# Side-chain replacements in a minibinder against an Oribacterium HPr domain-containing protein

## Sequences and site

Target, an HPr domain-containing protein from Oribacterium: METLHVMIPNADSVNEFVEVTGDFNFDMDLCDGNRCVDAKSILGILYLGVGKVHELSVPEERLKFVEDKLSAFVVTE

Starting minibinder, 83 residues: SPKIRKEISKNLKLAAEVVEEEREKFSEEERNILMFQMGAIIMSKAGLPLSPEDEKRHLELAKNPPKKYYPVLMKFARKLYAQ

Backbone model:
Amino acid sequence: METLHVMIPNADSVNEFVEVTGDFNFDMDLCDGNRCVDAKSILGILYLGVGKVHELSVPEERLKFVEDKLSAFVVTE
Amino acid sequence: SPKIRKEISKNLKLAAEVVEEEREKFSEEERNILMFQMGAIIMSKAGLPLSPEDEKRHLELAKNPPKKYYPVLMKFARKLYAQ
């Protein structure tokens, strides 16, 4: 598993994010420290919060695919 | 903190208003579930922990919520995060 740093800037962007992750045929966790939620879950993401950087756990073999699909949300620092 | 309590109270009123606007679309049980889910988000945003039982329940409910919840959840979220 690899980690992407992502930031979902506002509530409307949660919909956009989940529309992308919802089409994936594999599961991912979005984490704020040790609090992890399903990256396909609007309610999970809203619980985690918006406007801050979270860690997305991605299978290594899918990292580039996910990075390309979620490029609008990826923080590259 | 009195400031945090005032914020939570304001946001709970916001949640109740959003759910009441849509009351005819939802049963009483569904409205209670929505209020619980919105309450969990409010508490998390305020930096206040849920009990382990409440957090587990929220995350279980969040796995596959009925699609009809999405418009009301998004209406609430837009208002909550708009300040």

The site centres on a largely hydrophobic helical stretch of the target that presents I42, L43, L46 and Y47, flanked by loop residues S41, G49 and V50. Target A11, D12 and N15 contribute from another helix, and R35 from a strand. The binder meets this surface with helices 2, 3 and 4 and the loops between them.

All structures and changes in binding described here are computed, and none is measured. Each round makes one replacement in the best design so far, called the reference.

## Helix 2 beside target L43

Round 1 introduces Q37I in binder helix 2, where the glutamine lies against target L43. Set against the starting design, the variant is predicted to be a stronger binder. The isoleucine keeps the same partner, and its branched hydrocarbon probably suits a leucine better than a polar amide, which is costly to shield from water. Q37I is carried forward.

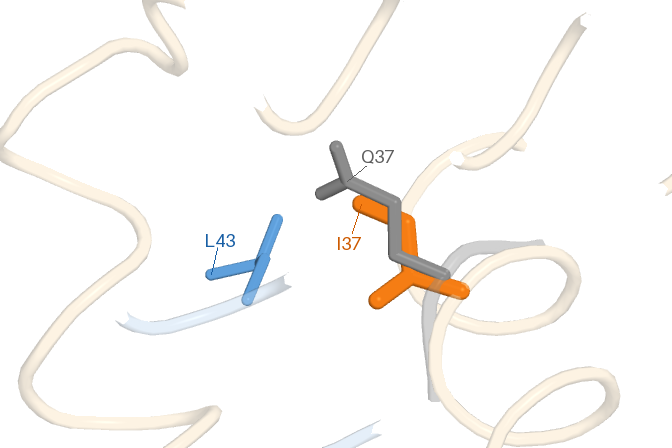
Q37I beside target L43, with the old side chain in gray, the new one in orange and the target residue in blue. These views use one predicted model apiece and draw its polar contacts as dashes; the text counts only contacts that most of the models share.

## Helix 1

Round 2 makes P2S near the binder's N terminus, where the proline has no lasting contact with the target. Predicted affinity is maintained. The serine finds no partner either, and the reference is unchanged.

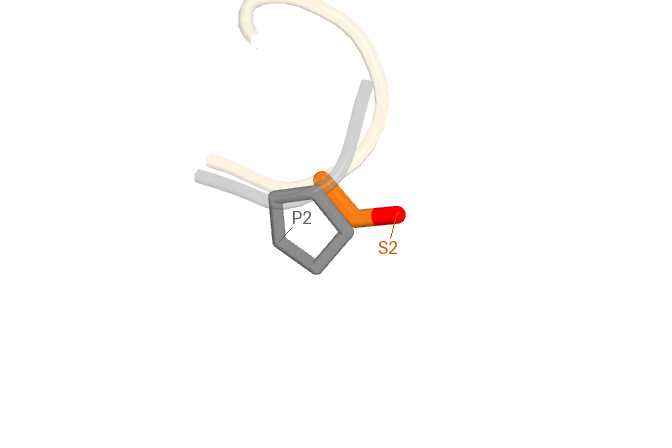
P2S, with no target residue near enough to be shown.

In round 3, R5K replaces an arginine that does not engage the target. Modelling suggests that the binder retains its affinity. The lysine preserves the positive charge and likewise stays off the interface, and it is not adopted.

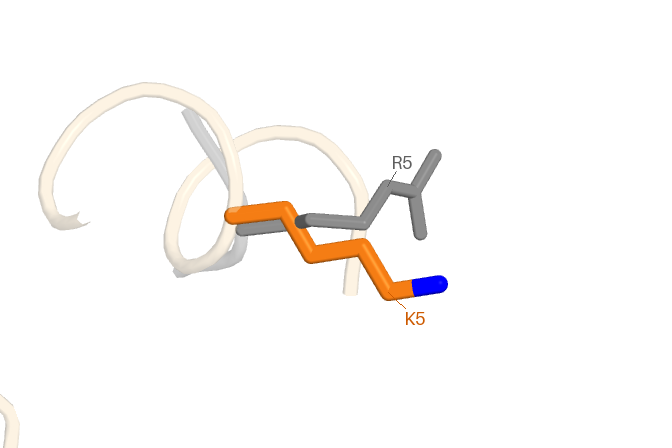
R5K, with no target residue within drawing range.

Round 4 tests S9A, at another position without a stable target contact. The variant is a predicted equivalent of the reference, which stays in place. Alanine generally favors helices more than serine does, but it gains no partner here, and all three helix 1 positions appear too remote to matter much.

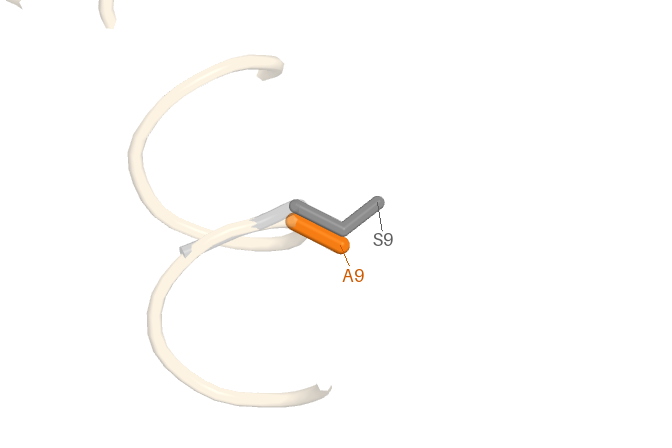
S9A, with no target residue close enough to appear.

## Helix 4 at the target's G49–V50 loop

Round 5 introduces Y81W in helix 4, where the tyrosine hydrogen-bonds to the backbone of target L46 and rests on V50. Predicted affinity improves. The tryptophan gives up that hydrogen bond and lies across target L46, G49 and V50. Its broad ring probably more than compensates by covering nonpolar surface, helped by the close approach that a glycine allows. Y81W joins Q37I in the reference.

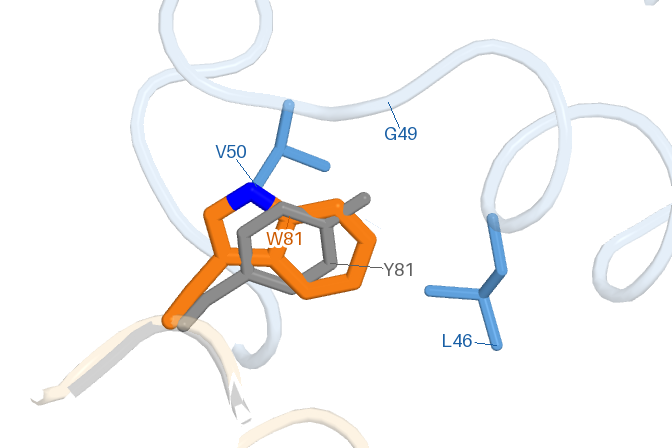
Y81W with target L46, G49 and V50.

Round 6 exchanges that tryptophan, with its contacts to target L46, G49 and V50, through W81V. Modelling suggests a large loss of affinity. The valine only grazes V50, and binder E55 also stops packing against target Y47. Hydrophobicity alone seems insufficient when the side chain is too short to span the patch. W81 stays.

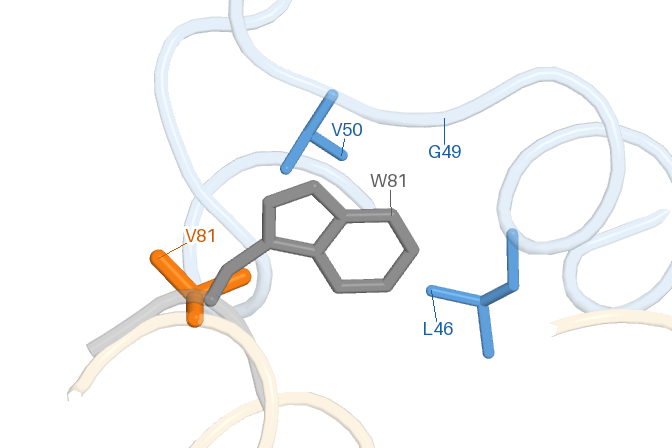
W81V with target L46, G49 and V50.

## Helix 3 near target S41 and L43

Round 7 makes L61K in helix 3, where the leucine just brushes target L43. Relative to the reference, the variant is predicted to be a much weaker binder and is set aside. The lysine holds no steady target contact. Elsewhere, binder L50 gains a backbone hydrogen bond to target Y47, binder E55 a salt bridge with target R35, and binder L59 a contact with target V37. These gains do not explain the loss. One possibility is that the leucine supports the binder's own packing.

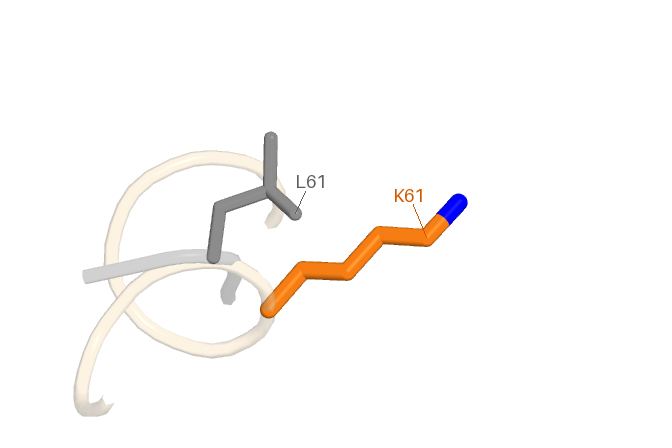
L61K, with no target residue near enough to be drawn.

Round 8 tests the adjacent A62S. The alanine touches target L43, and its backbone hydrogen-bonds to target S41. Computed affinity is about the same. The serine keeps the backbone bond but loses the L43 contact, and binder E55 no longer packs against target Y47. Neither lost contact appears essential, and the reference keeps A62.

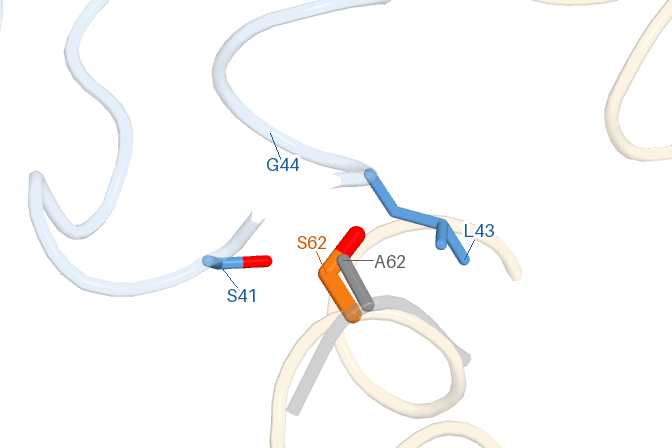
A62S with target S41, L43 and G44.

## Around target L46 and Y47

In round 9, L50Y changes the loop between binder helices 2 and 3, where the leucine sits against target Y47. Modelling suggests that affinity falls sharply. The new tyrosine makes no sustained target contact. Binder L59 comes to rest on target Y47, while binder M74 leaves target A11. The rigid ring probably cannot fit where the leucine does, and it is not retained.

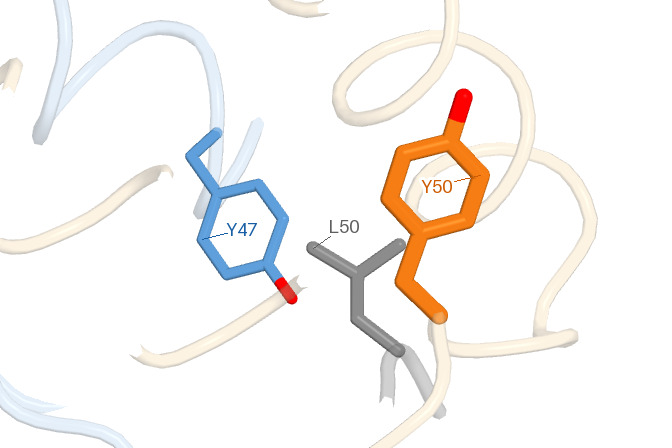
L50Y with target Y47.

Round 10 applies W81F to the tryptophan that covers target L46, G49 and V50. The variant is predicted to bind about as well as the reference, which keeps W81. The phenylalanine reaches G49 and V50 but not L46. Taken with the tyrosine and valine results, this suggests a preference for a large, mostly nonpolar ring, with no benefit from tyrosine's hydroxyl.

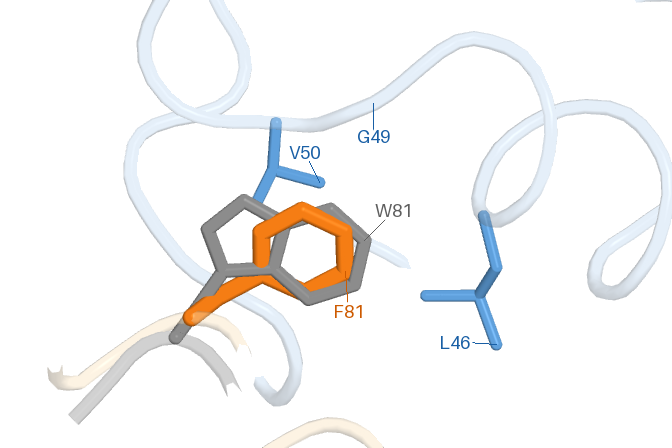
W81F with target L46, G49 and V50.

Round 11 introduces A77I in helix 4, where the alanine contacts target L46. Predicted affinity worsens greatly, and A77 stays. The isoleucine still meets L46, but binder I41 loses that residue, binder S44 loses its hydrogen bond to target R35, and binder Y70 separates from target I42. A new salt bridge from binder E55 to target R35 and a contact from binder W81 to target A11 do not compensate. The added bulk likely acts as a wedge in a closely fitted part of the interface.

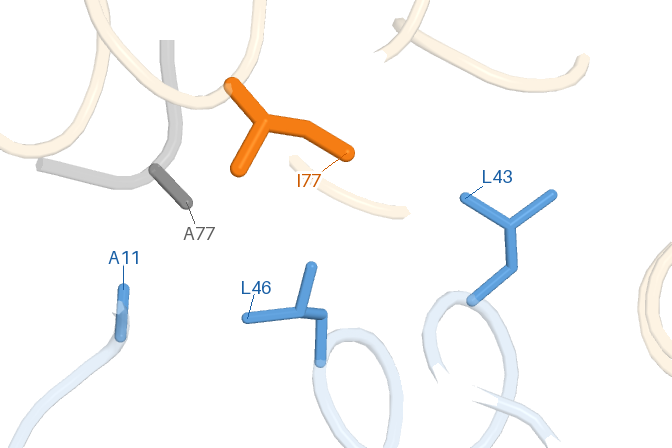
A77I with target A11, L43 and L46.

Round 12 makes L50R, again replacing the loop leucine that lies on target Y47. Modelling suggests that the binder loses affinity, so L50 remains. The arginine scarcely reaches Y47, and binder E55 loses its hydrogen bond to that tyrosine, although binder M74 gains contact with target N15. Both replacements at position 50 are larger and more polar than leucine, which points to a need for compact aliphatic packing.

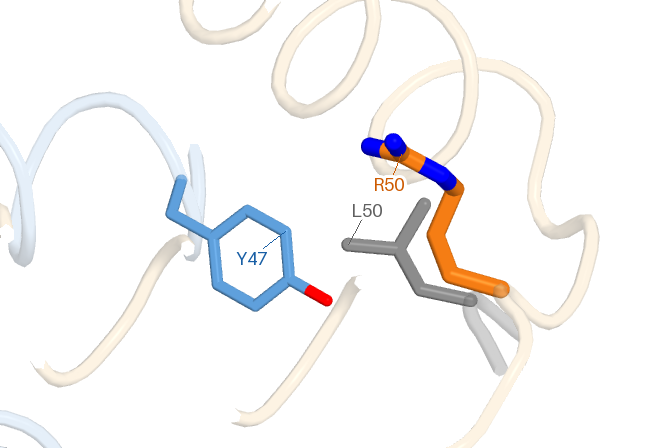
L50R with target Y47.

## Helix 4 beside target I42

Round 13 tests Y70Q in helix 4, where the tyrosine leans on target I42. Compared with the reference, the variant is expected to be an equivalent binder. The glutamine keeps the I42 contact and adds a hydrogen bond to target N15. That bond may merely offset the lost ring surface or the cost of displacing water. The reference keeps Y70.

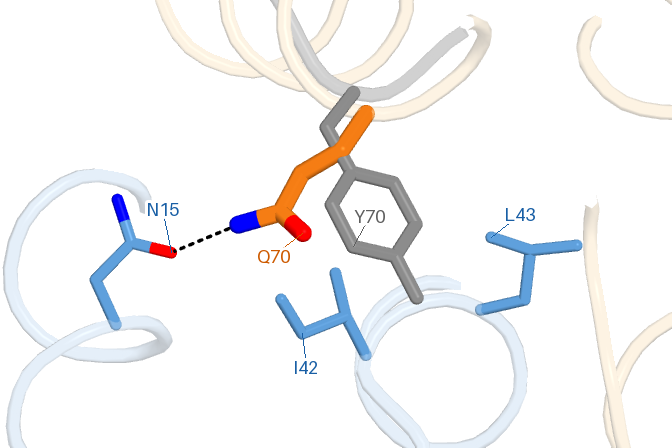
Y70Q with target N15, I42 and L43.

## Helices 2 and 3 facing target L43 and Y47

Round 14 introduces H58L in helix 3, where the histidine lies against target Y47. Predicted affinity increases. The leucine contacts both target L43 and Y47, although binder L73 loses touch with L43. As at position 37, a nonpolar side chain probably matches this hydrophobic surface better than a polar one. H58L enters the reference alongside Q37I and Y81W.

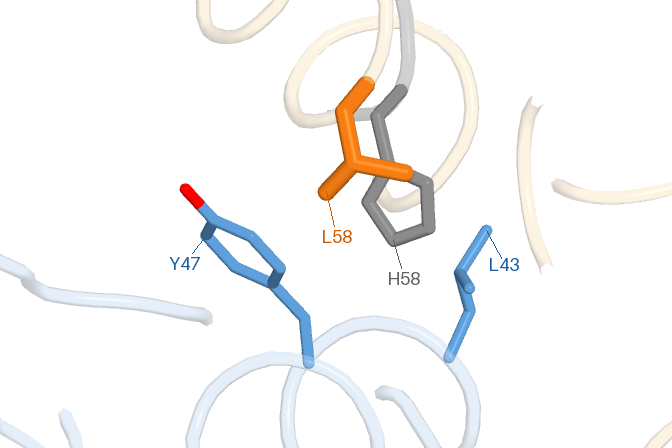
H58L with target L43 and Y47.

In round 15, A40F replaces a helix 2 alanine that packs against target Y47. Modelling suggests a loss of affinity, and A40 is kept. Despite its size, the phenylalanine makes only glancing contact with Y47. The space apparently accommodates a methyl group but not a ring.

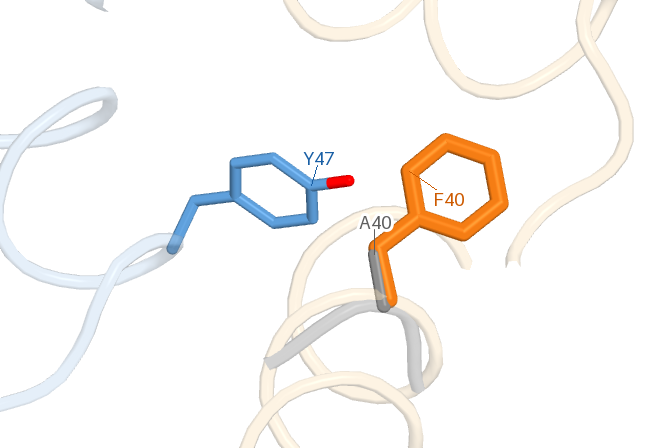
A40F with target Y47.

Round 16 applies L61K to the reference that now contains L58, with binder L61 still skimming target L43. The variant is predicted to be a weaker binder and is not adopted. The lysine also touches L43 only lightly. Binder P49 gains a contact and binder E55 a salt bridge with target R35, while binder L50 gains a backbone hydrogen bond to target Y47. The penalty is smaller than in round 7, and again the contacts do not account for it.

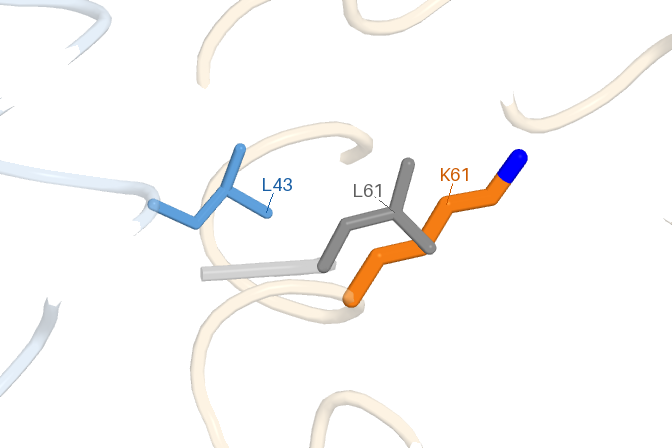
L61K with target L43.

## The resulting interface

The best design combines Q37I, Y81W and H58L, each of which improves predicted binding in its own round. It is predicted to bind far better than the starting design, and its interface is modelled with confidence.

Final minibinder: SPKIRKEISKNLKLAAEVVEEEREKFSEEERNILMFIMGAIIMSKAGLPLSPEDEKRLLELAKNPPKKYYPVLMKFARKLWAQ

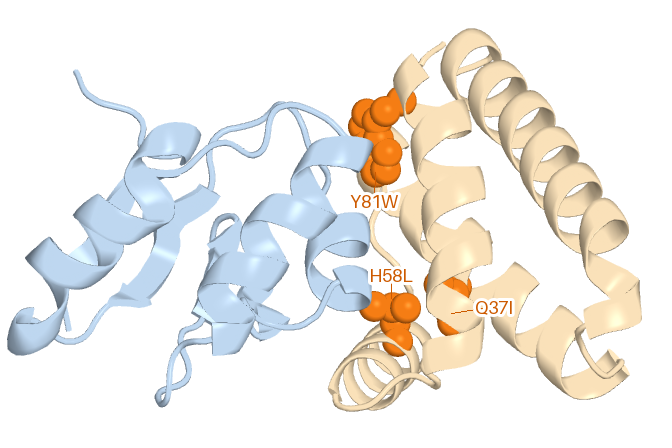
The whole final complex, with the target in pale blue, the binder in pale orange and the side chains changed by Q37I, H58L and Y81W as orange spheres.

The predictions favor well-fitted nonpolar coverage of target L43, L46, Y47 and the G49–V50 loop. On the binder, this means isoleucine at 37, leucine at 50 and 58, and tryptophan or phenylalanine at 81, with small alanines at 40 and 77. Position 70 accepts tyrosine or glutamine, position 62 accepts alanine or serine, and the helix 1 replacements make little difference. Polar links accompany this packing: hydrogen bonds from binder S44 to target R35 and the Y47 backbone, a hydrogen bond from binder E55 to target Y47, and a salt bridge from binder R78 to target D12. No round tests those three binder residues directly.

The predictions disfavor added bulk at binder positions 40 and 77, a short side chain at 81, tyrosine or arginine at 50, and lysine at 61, even though L61 hardly meets the target. Extra hydrogen bonds and salt bridges are an unreliable guide here, since several variants gain them while losing predicted affinity. What the predictions reward is a hydrophobic side chain sized to the space available.